The target is phage tail assembly chaperone G from Liquorilactobacillus.

Target sequence: MAYEIELDVGGEKKKFVRNEPPMLREMTKALIVQQQQLKMYSKNDGPNEDDFNKNEKNLANFAVSFWKNQFKADQFITGCDKNNMDILNSAIADSLGGGNEDSPKKSQPKTSTKQ

Starting nanobody, numbered sequentially along the chain: EVQLQASGGGFVQPGGSLRLSCAASGYDISKGIMGWFRQAPGKEREFVSAIGAGRGGPTYYADSVKGRFTISRDNSKNTVYLQMNSLRAEDTATYYCAPIWPFGFSPDYDYLEYWGQGTQVTVSS

This is the structural model for those sequences.
């Protein structure tokens, strides 16, 4: 599976590719991204500025590792736009469990009465 | 365009159960975190539950609903569910589902524009 990201580096669009499945390091960094995101959005008042800054840092750390240091964190932060949202989601999701499979059908009663 | 439609609300007695559904279009729910939120009249919208990306994605619950509510996802139907058991009067609210995007690209709440209309849950007391 190939993961391609396109960054604006110095005014020039550059493509970076990962062809390998994620490894333990990527899994760890993806967990950090997801857990911070769950924490920040679980607040009743929603995320604050510090939460968004942490999220940006965690995303950059993940991306640098996932794309094998082909770019630095600052290049990711300044050059990444919303067109990369799907590939970033896919990279993180694949790092977290290696699949899109929540069981297509959980064998359970229609009305779970177990409390 | 991302669209989310929550459904399954209704009137229920205390101790009863409801199952909410959130059908998404224009967005693949398997690739990100999905959350349930609720808002009672005169109160701020509050977090209820979330399910993380990836297979067997981890689940989170607000303390007030732990042990009573269960979030789940059916990727083949692009739908998230909230099973609500042992309902209480304080669970009365409009319930919303929303994706939690990986982007910190907007520090305001523009991403919350995808909340949809929500579904009303009323626990009579």

All structures and binding effects described here come from computational prediction, and none has been measured.

The first step puts arginine in place of the binder's Lys31, in CDR1, and predicted affinity stays about the same. Lysine lies against the target's Asn89 and hydrogen bonds to Ser90. Arginine keeps that bond but trades Asn89 for contact with Asp86, including a hydrogen bond to its backbone. The exchange seems even, and the starting nanobody remains the best design so far.

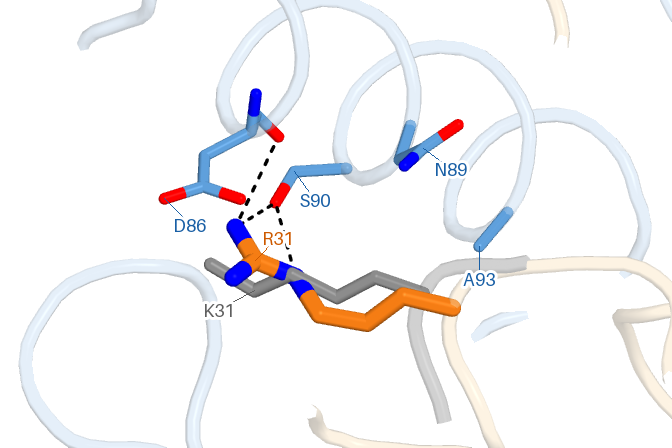
Arginine in place of Lys31 near the target's Asp86, Asn89 and Ser90, with the old side chain gray, the new one orange and target residues blue. Here and below, any dashes link polar atoms that lie close in one sampled model; the text follows the consensus of the predictions, so the two can differ.

Tyrosine in place of Lys31, together with proline in place of Ala53 in CDR2, ranks lower. The complex cannot be modelled reliably, so the new contacts are unknown. Ala53 hydrogen bonds through its backbone to the target's Gln34, which proline, rigid and lacking an amide hydrogen, might disturb. Either replacement could be responsible, and both are dropped.

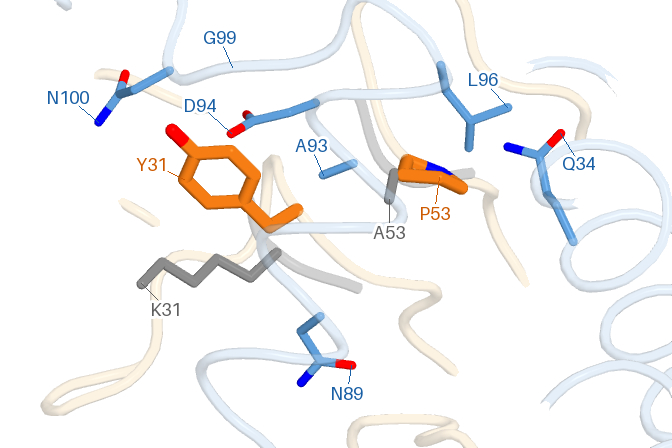
Tyrosine in place of Lys31 and proline in place of Ala53, with the target's Gln34, Asn89 and Ala93.

With valine in place of Ile51 in CDR2 and leucine in place of Tyr111 in CDR3, the ranking hardly moves. Neither original residue holds the target, and of the new ones only valine grazes it, at Leu38. The binder's Asn75 gains contact with the target's Asn100, while Lys31 loses its hydrogen bond. The pair is not kept.

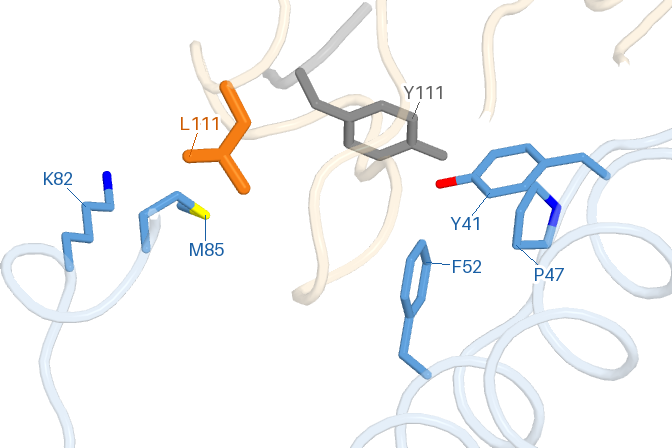
Leucine in place of Tyr111, with the target's Tyr41, Pro47 and Phe52.

Arginine in place of Gly57 in CDR2 is expected to leave affinity much as it is. Neither residue engages the target consistently, so the added charge appears to find no partner, and neighboring Pro58 loses contact with the target's Gln34. Glycine stays.

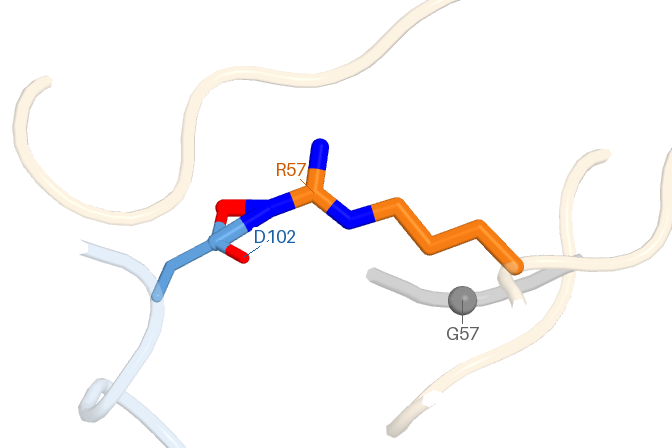
Arginine in place of Gly57, with the target's Asp102.

Glutamate in place of Gly52 in CDR2, combined with alanine in place of Tyr109 in CDR3, is predicted to diminish binding sharply. No dependable binding arrangement emerges. Gly52 sits just beside the target's Gln34, where a long, charged side chain may not fit, while Tyr109 only brushes the target's Gly46 and Pro47. This step cannot separate the two effects, and both replacements are discarded.

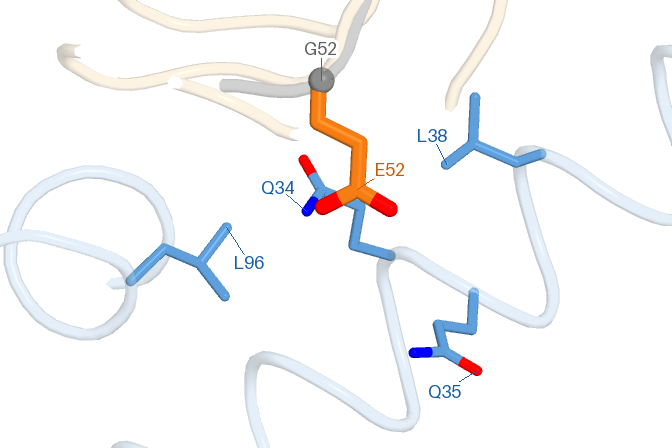
Glutamate in place of Gly52, laid onto the earlier design's pose beside the target's Gln34, Gln35 and Leu38.

Arginine in place of Tyr109 ranks about level with the best design so far and is not adopted. The faint contact with the target's Gly46 and Pro47 disappears at no evident cost, suggesting that it contributes little.

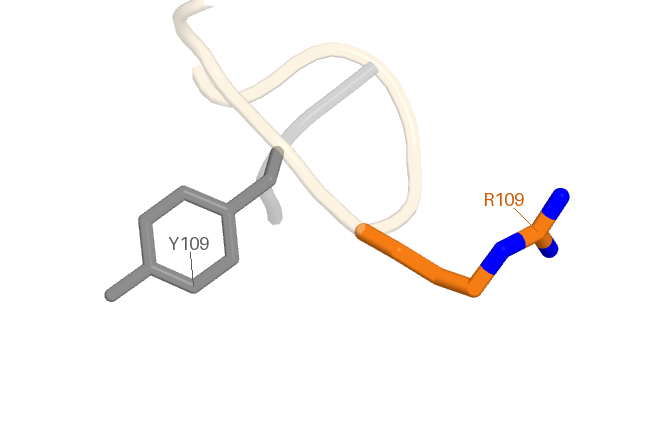
Arginine in place of Tyr109, with the old binder laid onto the new pose and no target residue close enough to draw.

The next step has tyrosine in place of Pro102 and alanine in place of Tyr111, both in CDR3, and predicted affinity increases. Proline touches the target's Asn89 and makes backbone hydrogen bonds to Gln37 and Asn55. Tyrosine bonds to Gln37 and Asn89 through its backbone, hydrogen bonds to Gln34, and rests against Gln34, Ile92 and Leu96. An aromatic ring with a polar tip suits this mixed surface and probably explains the gain, although the replacements are not tested separately. Position 111 stays clear of the target.

The nanobody also settles differently. Its Lys31 moves from the target's Ser90 to Ala93, its Arg55 forms a salt bridge with Glu101, and its Tyr60 reaches Lys39. Both replacements are carried forward.

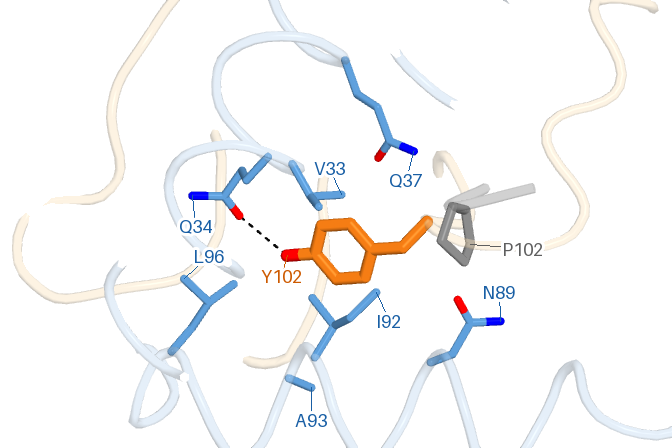
Tyrosine in place of Pro102 among the target's Gln34, Gln37, Asn89, Ile92 and Leu96.

Valine in place of Gly104 in CDR3 makes no appreciable difference to predicted binding. Glycine's marginal contact with the target's Met85 is lost. The binder's Phe103 picks up the target's Leu59 and Phe76, but the Arg55 salt bridge disappears, perhaps offsetting that. Valine is not retained.

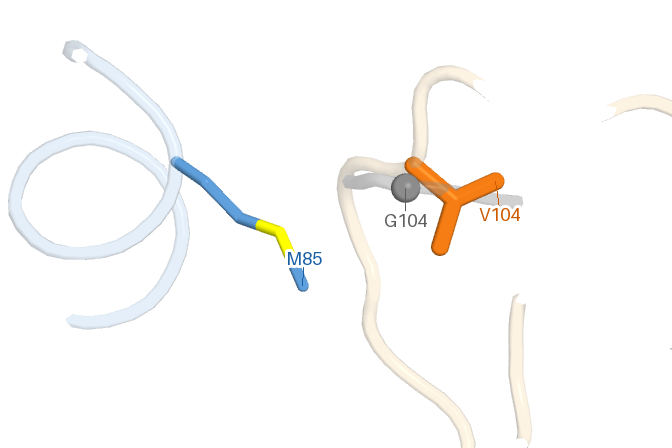
Valine in place of Gly104, with the target's Met85.

Arginine in place of Lys31, now on the design containing Tyr102, is expected to enhance affinity. Lysine here only leans on the target's Ala93, whereas arginine also reaches Gly98 and forms a salt bridge with Asp94. The same replacement was neutral earlier, so the altered seating has probably brought this acidic partner within reach. Arg31 joins the best design so far.

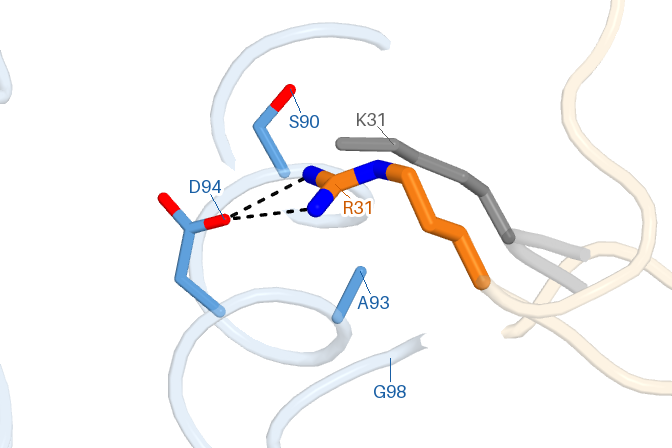
Arginine in place of Lys31, with the target's Ala93, Asp94 and Gly98.

Predicted affinity decreases with tyrosine in place of Ile100 in CDR3. Both side chains meet the target's Tyr41, and tyrosine adds Gln37. The binder's Trp101 gains contact with the target's Asn89, but Tyr102 comes away from Leu96. In this setting the larger ring may unsettle the loop, and isoleucine stays.

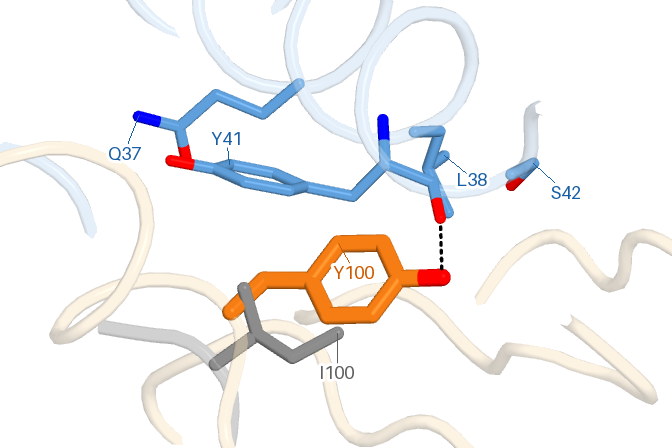
Tyrosine in place of Ile100, with the target's Gln37, Leu38 and Tyr41.

Lysine in place of Tyr102 is expected to reduce affinity. It keeps none of tyrosine's hydrogen bonds or its contacts with the target's Ile92 and Leu96. The nanobody repositions, bringing its Phe103 to the target's Tyr41 while its Arg31 leaves Gly98 and its Tyr60 leaves Lys39. A flexible, charged chain seems a poor match for this partly hydrophobic spot, and tyrosine is kept.

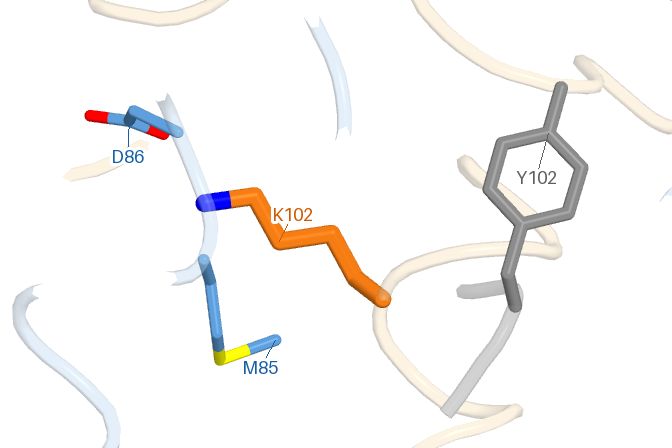
Lysine in place of Tyr102, with the old binder laid onto the new pose and the target's Met85 and Asp86 drawn.

Serine in place of Gly52 plus aspartate in place of Pro58, both in CDR2, ranks much lower. Serine skims the target's Gln34 and Leu38 just as glycine does, but aspartate gives up proline's contact with Leu38. The binding geometry changes, and CDR1 loses its hold on the target's Gly98 and Gly99. Putting a charge beside a leucine is a plausible cause, though serine may contribute. Neither is kept.

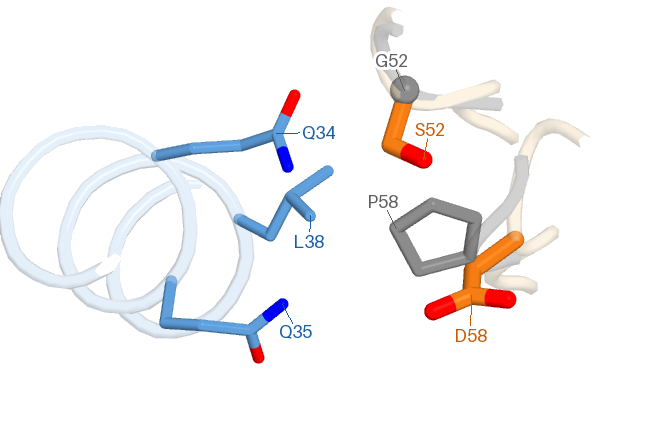
Serine in place of Gly52 and aspartate in place of Pro58, with the target's Gln34, Gln35 and Leu38.

With proline in place of Ala53 and glycine in place of Tyr102, predicted affinity decreases steeply. The model cannot place the nanobody with confidence. Both original residues contact the target's Gln34 and Leu96, so removing the ring while constraining the CDR2 backbone may undermine one patch from two sides. Both replacements are dropped.

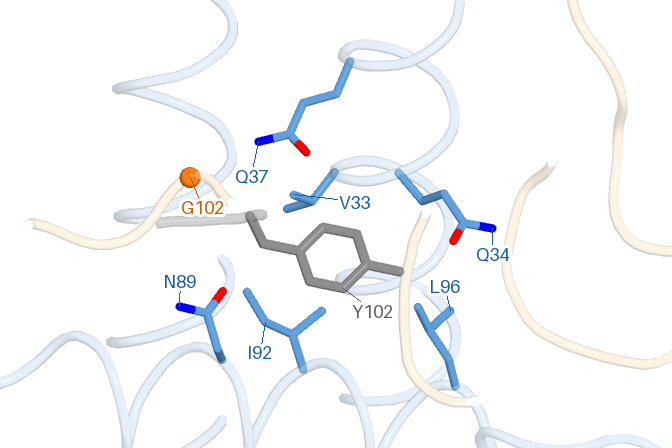
Glycine in place of Tyr102, laid onto the earlier design's pose among the target's Gln34, Ile92 and Leu96.

Proline in place of Asp28 in CDR1, along with methionine in place of Phe103 in CDR3, is predicted to diminish binding. Position 28 has no lasting target contact in either form. Phenylalanine nestles among the target's Cys80, Asn84, Met85 and Leu88, with a backbone hydrogen bond to Asn89. Methionine keeps Met85 and Leu88 and reaches Leu59, Asp81 and Lys82, but that bond is lost, as is the contact of the binder's Tyr102 with Leu96. The ring may anchor the loop better, though an indirect effect of proline is possible. The pair is set aside.

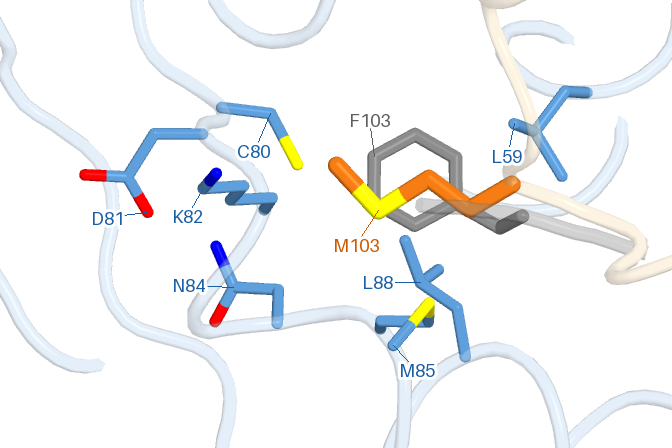
Methionine in place of Phe103, with the target's Leu59, Cys80, Met85 and Leu88.

Aspartate in place of Gly104 is predicted to boost binding and is carried forward. Like glycine, it only grazes the target's Met85, while the binder's Phe103 leaves Met85 for Leu59, Phe76 and Ile92. Better burial of that ring may help, but valine produced a similar move without a gain, so the contacts explain this result only partly.

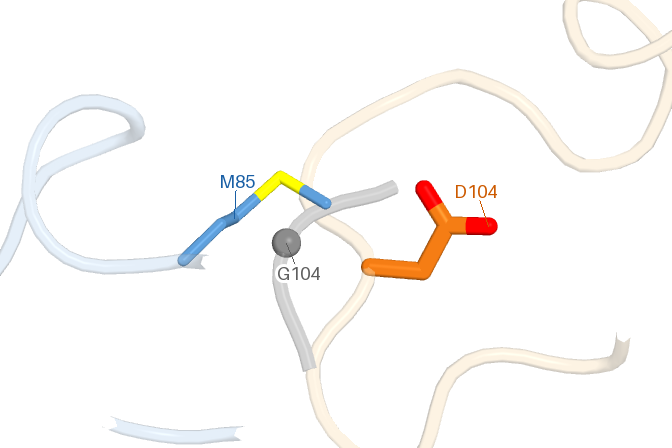
Aspartate in place of Gly104, with the target's Met85.

Methionine in place of Ala50 in CDR2, together with tyrosine in place of Ile100, ranks higher. Alanine scarcely reaches the target's Leu38, whereas methionine's long nonpolar chain lies against both Leu38 and Tyr41. Tyr100 keeps isoleucine's contact with Tyr41. Elsewhere the binder's Trp101 gains Asn89 and its Phe105 gains Leu88, while its Ile33 leaves Gln34 and its Phe47 leaves Tyr41. Since Tyr100 alone was unfavorable earlier, methionine may supply the benefit, but Asp104 has also arrived since then and the residues may cooperate. Both replacements stay.

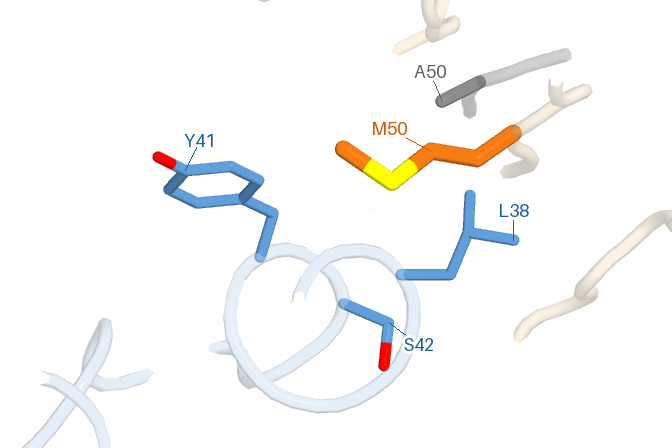
Methionine in place of Ala50, with the target's Leu38, Tyr41 and Ser42.

Valine in place of the binder's Met34, in CDR1, is expected to enhance affinity and is kept. Neither side chain engages the target, so the contacts offer no explanation, though an effect on the nanobody's internal packing is conceivable.

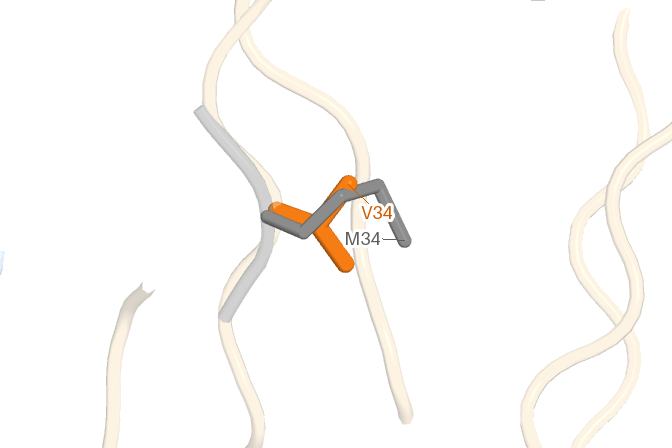
Valine in place of Met34, with no target residue close enough to draw.

The resulting design is the best overall, ranking far above the start with a confidently predicted interface. It carries Arg31, Val34, Met50, Tyr100, Tyr102, Asp104 and Ala111.

Final sequence: EVQLQASGGGFVQPGGSLRLSCAASGYDISRGIVGWFRQAPGKEREFVSMIGAGRGGPTYYADSVKGRFTISRDNSKNTVYLQMNSLRAEDTATYYCAPYWYFDFSPDYDALEYWGQGTQVTVSS

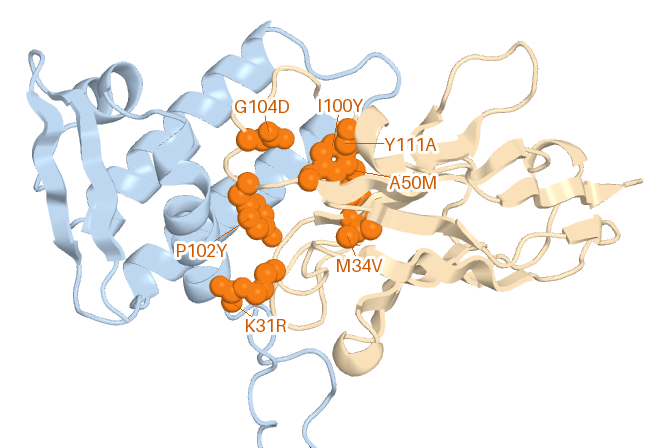
The final complex, with the target pale blue, the binder pale orange and side chains that differ from the start as orange spheres.

For this target, the predictions favor an aromatic CDR3 set against its helices. Binder position 102 does best with tyrosine, which covers the target's Ile92 and Leu96 while hydrogen bonding to Gln34. Phe103 fits among the target's Leu59, Phe62, Phe76, Leu88 and Ile92, supported by the binder's Trp101 and Phe105 around Met85. The target's Leu38 and Tyr41 suit nonpolar or aromatic partners, supplied by the binder's Ile33, Met50, Pro58, Tyr60 and Tyr100, although Tyr100 depends on its context. At the edge, arginine at binder position 31 is favored once it can reach the target's Asp94, and Asp104 and Val34 appear to help indirectly.

The predictions argue against lysine at binder position 102. With less certainty, because these came in pairs, they also disfavor glycine at 102, methionine at 103, proline at 53, aspartate at 58 and any enlargement of Gly52. Arginine at positions without a partner, such as 57 and 109, brings no predicted gain.